The target is a monooxygenase from Pseudomonadota, possibly a single domain of it.

Target sequence: MITEYVLFDVPKTMTREQVVAGMRAVAPKWRAMPDLIRKTFVYDPDGGQTGAFYLWKNKAAAVRAHDAAWREGVLKNFGSVPVIRYFQTPLVVDNALQETIEEVSVA

Starting minibinder sequence: SVEKIAEQLVEQANQDAIVFAAFEVILELAEKDEKKAEELLKKLGEKLLSSPKPKALIDFLEWAFEELYPYYKNEVLKREYERIIEEAKKR

Computed backbone of the complex, before any changes:
């Protein structure tokens, strides 16, 4: 499992309600994404940034979703380079769903 | 409401990030009120086509189309979006 952290700038004129509406509007896309285990949308109004933490089954799925064309589009149209980081994710504890998700190859 | 937020984003559409958010929310609105979503998309298109920057607009519209339309299955909105791109190319 791979956690992908994505963060980029959001226009200062957008309200929190408008930012969240965009998140909600794309939720069906991410719900239909077969290799995506979880997406946590995040918003930092003080820093003027938005993004998400993605939990993917594998890194290839993450790279396909956020390819070079996507990164170029974010820079060109939003005026900032997206921050993208990858973390191996051996274990997830989810108390809301009463679940623990462990990577199959980890003993 | 989704409709009120879509109207606000269309009115504020003075930069590409806001325009992109407008496209996203209009697509969501179409699942509940396709007629209103198409109306707002036409209004957004008229606003964008009044801009004197047709090459940059075309590049943005094509990028945004690829980011959104593979994942949304509304043919009415797709046809209107394609019409906006075609009109931008005529300038």
């Amino acid at each position: 499992m791979i956690t992908e952290y994505v963060l980029f700038d959001v226009p200062k004129t957008m309200t929190r309600e408008q930012v969240v509406a965009g998140m909600r509007a794309v939720a069906p896309k991410w719900r239909a994404m077969p290799d995506l285990i979880r997406k946590t949308f995040v918003y930092d109004p003080d820093g003027g940034q938005t993004g998400a933490f993605y939990l993917w089954k594998n890194k290839a799925a993450a790279v396909r979703a956020h390819d070079a064309a996507w990164r170029e589009g974010v820079l060109k149209n939003f005026g900032s380079v997206p921050v993208i980081r990858y973390f191996q994710t051996p274990l997830v504890v989810d108390n809301a769903l009463q679940e623990t998700i462990e990577e199959v190859s980890v003993a | 409401s989704v409709e009120k937020i879509a109207e606000q984003l269309v009115e504020q559409a003075n930069q590409d990030a806001i325009v992109f958010a407008a496209f996203e929310v209009i697509l969501e609105l179409a699942e509940k009120d396709e007629k209103k979503a198409e109306e707002l998309l036409k209004k957004l298109g008229e606003k964008l086509l009044s801009s004197p920057k047709p090459k940059a607009l075309i590049d943005f519209l094509e990028w945004a189309f690829e980011e959104l339309y593979p994942y949304y299955k509304n043919e009415v909105l797709k046809r209107e979006y394609e019409r906006i791109i075609e009109e931008a190319k005529k300038r």

All the structures and binding effects described here are computed predictions, not measurements.

## Mutant 1: Q8M

Each mutant is built on the template, the best design so far, which at first is the starting sequence. Binder Q8, in helix 1, grazes target Q18. What does Q8M do to predicted affinity?

It lowers it. The mutant cannot be placed reliably on the target, so its contacts are unknown, though the loss of a polar amide near Q18 may matter.

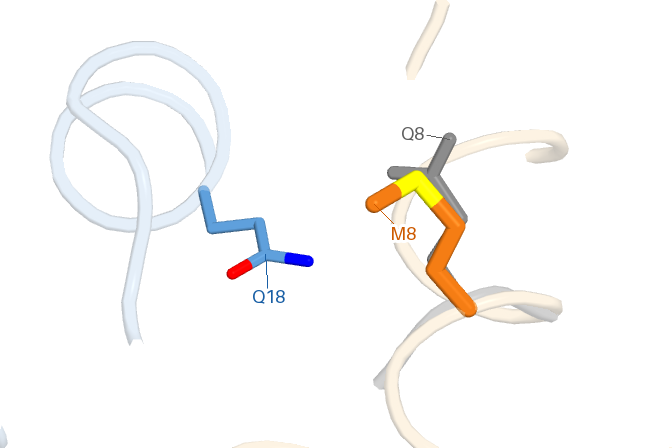
Q8M laid onto the template's pose beside target Q18, with the old side chain gray, the new one orange and the target blue. In every panel, a dashed line is a polar contact in that particular model; the text goes by what most predictions agree on, which may be fewer bonds.

## Mutant 2: Y72M

Binder Y72, in helix 4, hydrogen-bonds to the backbone of target A25. Is predicted binding diminished in Y72M?

Yes, it is diminished. Where the methionine sits is uncertain, but it has no hydroxyl to make that bond, which plausibly explains the loss.

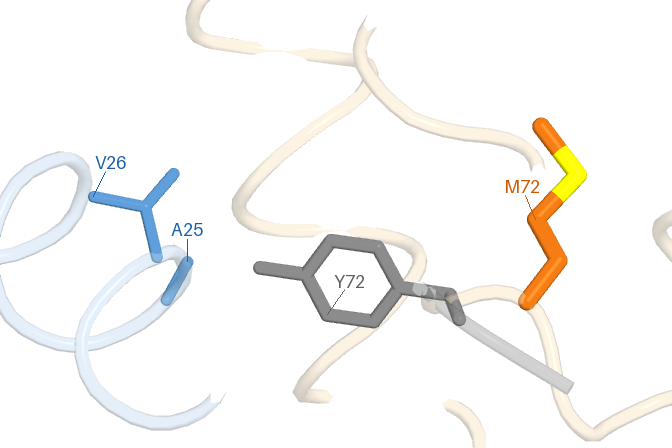
Y72M with target A25 and V26.

## Mutant 3: Y71D

Binder Y71, also in helix 4, lies against target K29. Would Y71D be expected to raise or lower binding?

Lower it, most likely. Aspartate could in principle pair with lysine, but no dependable structure emerges to show this. A broad ring may suit the lysine's hydrocarbon stem better than a short acid does.

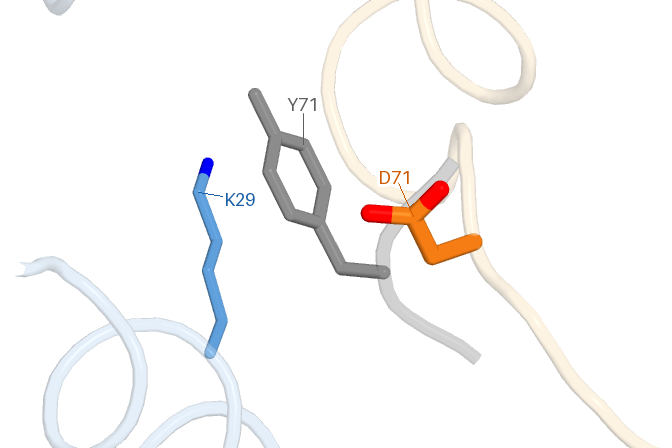
Y71D laid onto the template's pose, with target K29.

## Mutant 4: A17H

Binder A17, in helix 2, nestles against target P11 and F78. True or false: A17H would favor binding in the model?

False; it would disfavor it. The new contacts are unresolved, but an imidazole ring may be too bulky for a space that suits a methyl group.

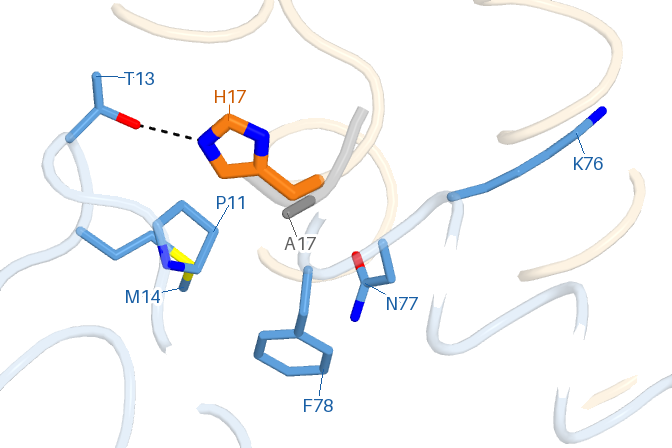
A17H with target residues including P11, M14, N77 and F78.

## Mutant 5: A21Q

The binder's own A21, in helix 2, just reaches target M14. Is A21Q a predicted upgrade over the template?

No, it's a downgrade. The longer, polar glutamine might crowd a largely nonpolar spot, although the modelled complex is too uncertain to confirm this.

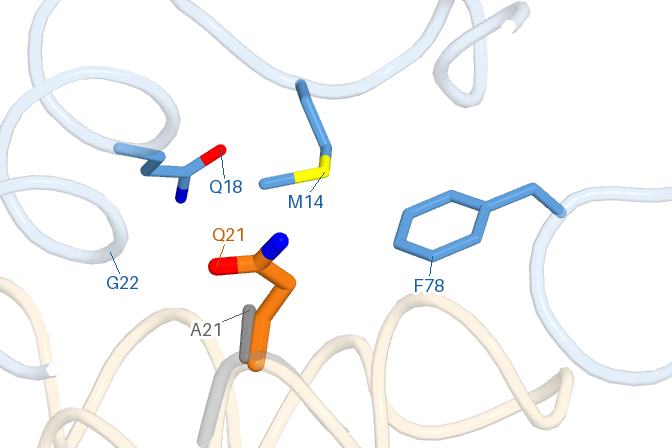
Binder mutation A21Q with target M14, Q18, G22 and F78.

## Mutant 6: A17T

A17T puts a small, branched side chain where binder A17 meets target P11 and F78. What happens to predicted affinity?

It falls. No trustworthy placement is available, but threonine and histidine both exceed alanine in size, suggesting that there is little spare room here.

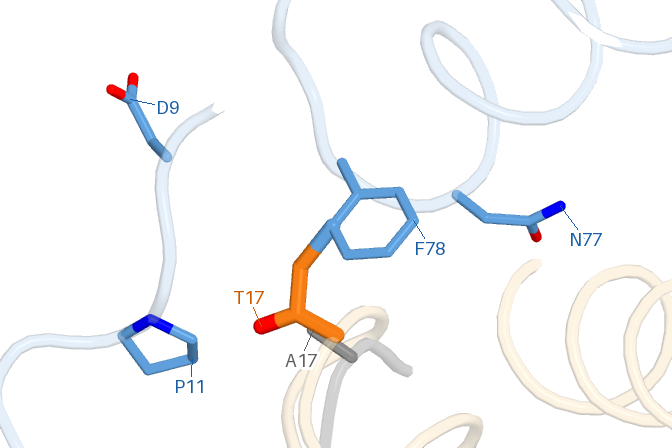
A17T with target D9, P11, N77 and F78.

## Mutant 7: I5V

Binder I5, in helix 1, rests on target Q18 and A21. Does I5V diminish predicted binding?

No, it is about the same, and the template keeps I5. Valine's contacts cannot be assigned, but it shares isoleucine's branch at the beta carbon and may offer a similar surface.

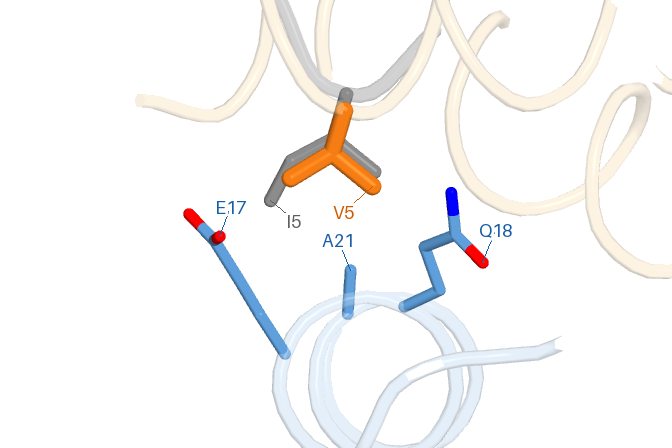
I5V with target E17, Q18 and A21.

## Mutant 8: D59L

Binder D59, in helix 4, forms a salt bridge with target K76. Should we expect D59L to raise or lower binding?

Lower it, most likely. The mutant's position on the target is unclear, but uncharged leucine cannot form a salt bridge, and that is the probable cost.

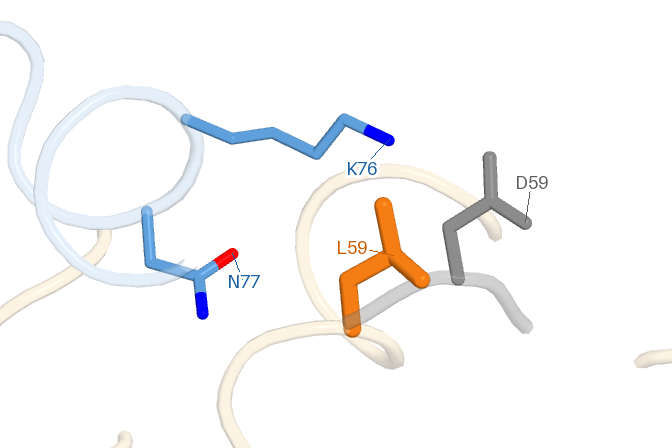
D59L with target K76 and N77.

## Mutant 9: I5L

I5L swaps binder I5, which contacts target Q18 and A21, for its isomer. True or false: this is predicted to favor binding?

False; it is predicted to disfavor binding. With no reliable geometry, the comparison with valine is the main clue: branching close to the backbone may matter more here than size.

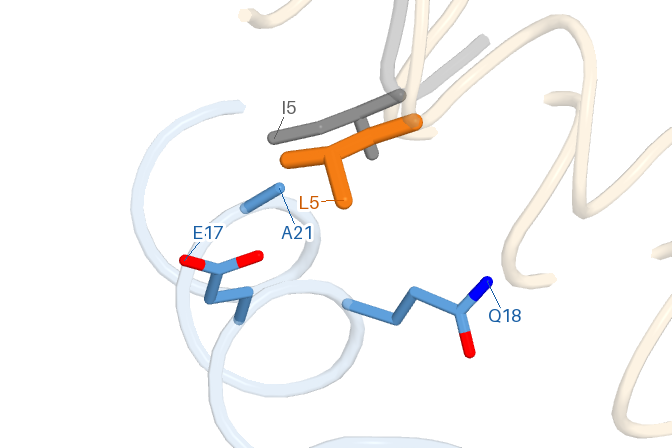
I5L with target E17, Q18 and A21.

## Mutant 10: D16G

Binder D16, at the start of helix 2, leans on target N77. Is D16G an upgrade for predicted binding?

Yes, it's an upgrade, and D16G joins the template. G16 makes only glancing contact with target N77 and F78. Removing a charged side chain may let this end of the helix settle more comfortably, or glycine's flexibility may help the adjoining loop turn.

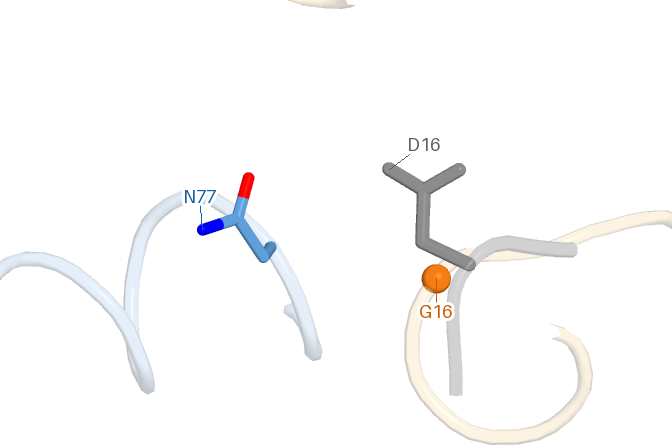
D16G with target N77.

## Mutant 11: F60A

Binder F60, in helix 4, also presses against target N77. What does F60A do to predicted affinity?

It raises it greatly, and the template becomes D16G/F60A. A60 scarcely reaches N77, so the gain comes with less contact at this position. The large ring may have been an obstacle against the polar asparagine, keeping the rest of the binder from seating well.

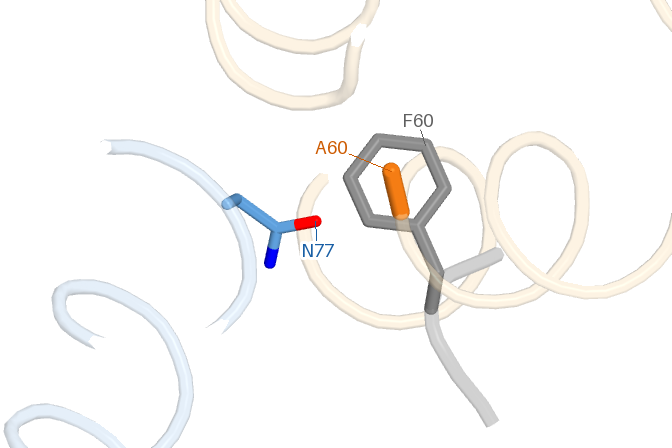
F60A with target N77.

## Mutant 12: E28T

In this template, binder E28 in helix 2 sits against target A25. Is predicted binding diminished by E28T?

No, it is essentially undiminished, and the template keeps E28. T28 only brushes A25, while binder E24, L68 and Y71 gain contacts with target A25, V26 and P28, respectively. These shifts may offset one another.

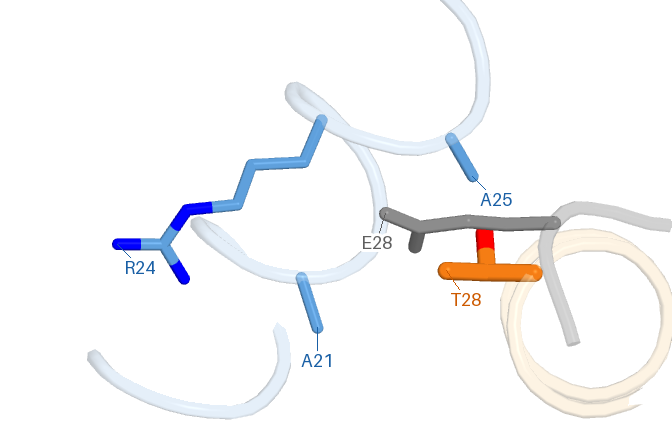
E28T with target A21, R24 and A25.

## Mutant 13: Q8Y

Binder Q8 now hydrogen-bonds to target Q18. Would Q8Y be expected to raise or lower binding relative to the template?

Lower it, most likely, and by a lot. Y8 hardly touches Q18, and binder Q12 loses its own hydrogen bond to that residue. The ring seems to disrupt a small network of amides. Together with Q8M, this suggests that the position needs glutamine's particular polar group.

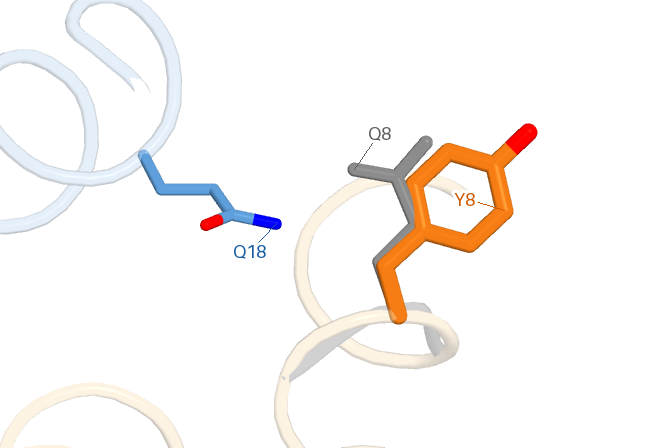
Q8Y with target Q18.

## Mutant 14: D59E

D59E lengthens the binder acid that pairs with target K76. True or false: this would favor predicted binding?

False; it would be about unaffected, so D59 stays. E59 keeps the salt bridge and also lies along K76. Set beside D59L, this implies that the negative charge counts for more than the exact reach.

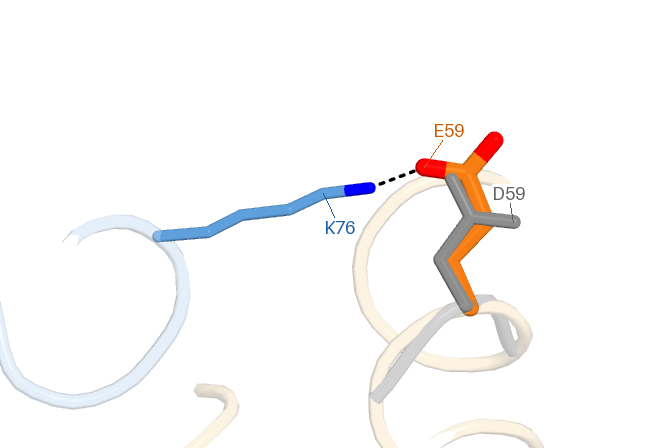
D59E with target K76.

## Mutant 15: Q15D

Binder Q15, in the loop between helices 1 and 2, rests against target P11. Is Q15D a predicted upgrade?

No, it's a downgrade. D15 retains only a faint contact with P11. Aspartate is probably too short to cover the proline ring, and it brings a charge next to a nonpolar surface.

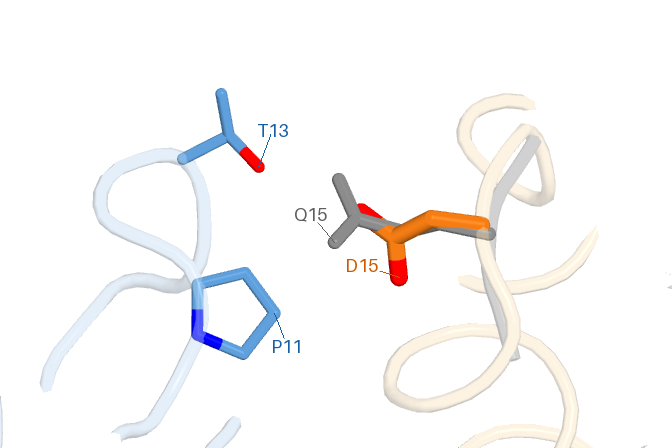
Q15D with target P11 and T13.

## Mutant 16: E24G

Binder E24, in helix 2, lies over target G22. What is the effect of E24G on predicted affinity?

It rises, and the template becomes D16G/E24G/F60A. G24 itself only skims target A25. However, binder F20 and L68 gain contact with target V26, and binder Y71 with target P28, while binder E28 leaves target A25. Glycine usually destabilizes a helix, but here removing the glutamate may repay that cost by letting nonpolar groups come together.

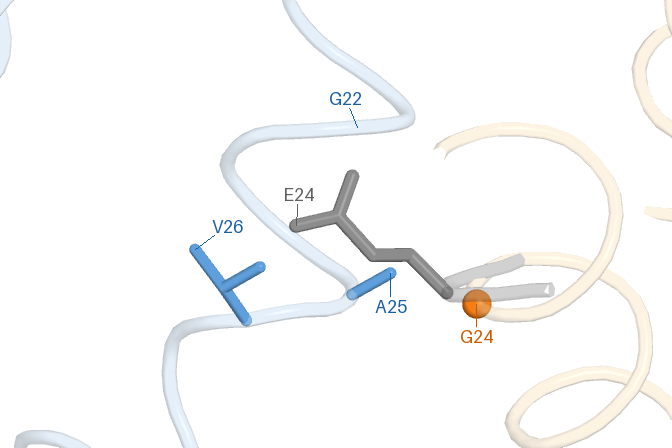
E24G with target G22, A25 and V26.

## Mutant 17: L9T

Binder L9, in helix 1, packs against target Q18. Is predicted binding diminished in L9T?

Yes, it is. T9 makes a hydrogen bond to Q18, but binder Q8 loses its own, and binder I5 comes away from target Q18 and A21. Elsewhere, binder E28 gains a salt bridge with target R24, and binder L68 meets target A25. These additions apparently fail to make up for the loosened helix 1.

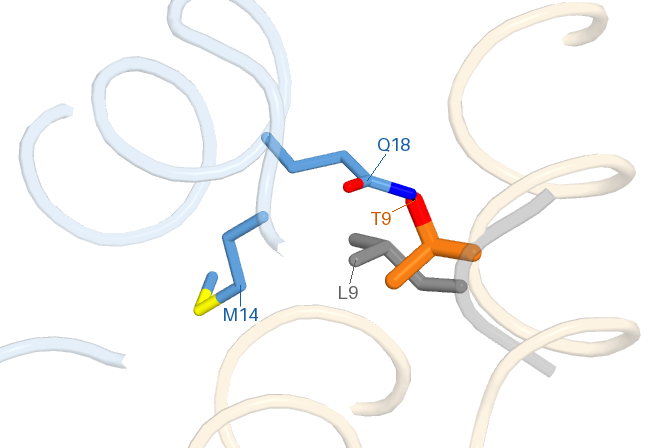
L9T with target M14 and Q18.

## Mutant 18: A17N

Besides touching target P11 and F78, binder A17 now shares a backbone-to-backbone hydrogen bond with target N77. Would A17N be expected to raise or lower binding?

Lower it, most likely. N17 still touches P11 and F78 and bonds to the backbone of target D9, but its backbone bond with N77 is gone. Binder I18 and F20 gain contacts with target P11 and F78, respectively, and the backbone of binder A60 bonds to N77. The contacts alone do not explain the decline, though it fits the apparent size limit seen with histidine and threonine.

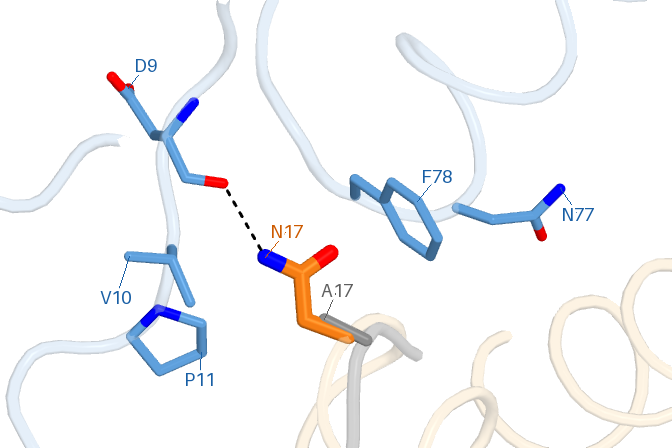
A17N with target D9, V10, P11, N77 and F78.

## Mutant 19: I18V

Binder I18, in helix 2, lies against target M14. True or false: I18V is predicted to favor binding?

False; predicted binding is about unchanged, and the template keeps I18. V18 still reaches M14. Binder E28 gains a salt bridge with target R24, while binder F20 leaves target V26 and binder D59 loses both its packing and its salt bridge with target K76. The preserved nonpolar contact may be enough locally, with the other changes roughly balancing.

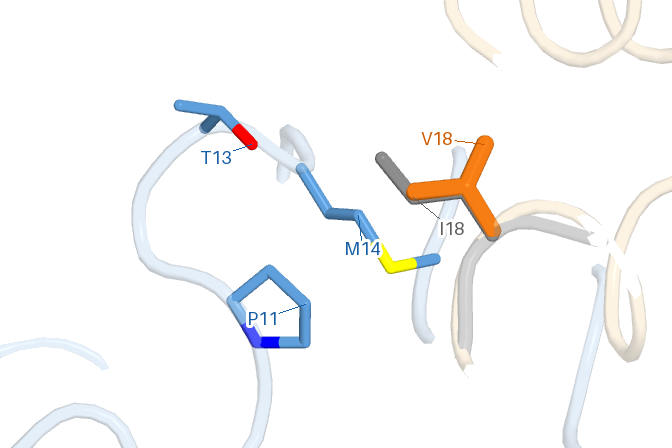
I18V with target P11, T13 and M14.

## What this target wants

The best design in the series is D16G/E24G/F60A, which is predicted to bind far better than the start and has a confidently modelled interface.

Final sequence: SVEKIAEQLVEQANQGAIVFAAFGVILELAEKDEKKAEELLKKLGEKLLSSPKPKALIDALEWAFEELYPYYKNEVLKREYERIIEEAKKR

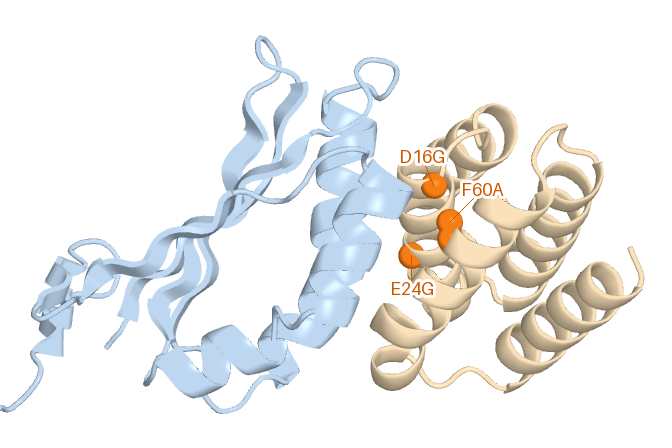
The whole final complex, with the target pale blue, the binder pale orange and the side chains that differ from the start as orange spheres.

The predictions favor small residues at binder positions 16, 17 and 60, near target N77, and at position 24, near target A25. Glycine at 16 and 24 and alanine at 60 each improve on a larger residue, probably by making room, and alanine at 17 outranks every replacement tried. Binder position 21 likewise prefers alanine to glutamine.

Around target Q18, they favor the binder's hydrogen-bonding Q8 and Q12, supported by L9 and a beta-branched isoleucine or valine at 5. Binder Q15 covers target P11, and either isoleucine or valine at 18 serves against target M14. In helix 4, they favor an acid at 59 for target K76, the ring of Y71 against target P28, K29 and A32, and Y72 for its bond to the backbone of target A25.

The final model also places binder W63 against target G73, V74, N77 and F78, binder F20 and L68 against target V26, and binder E67 in a salt bridge with target K29, although no mutant tests these positions.

The predictions argue against adding bulk at the binder's small positions, replacing the amide at 8, removing the charge at 59, giving up either tyrosine, or putting short polar side chains at 9 and 15, where longer ones lie against the target.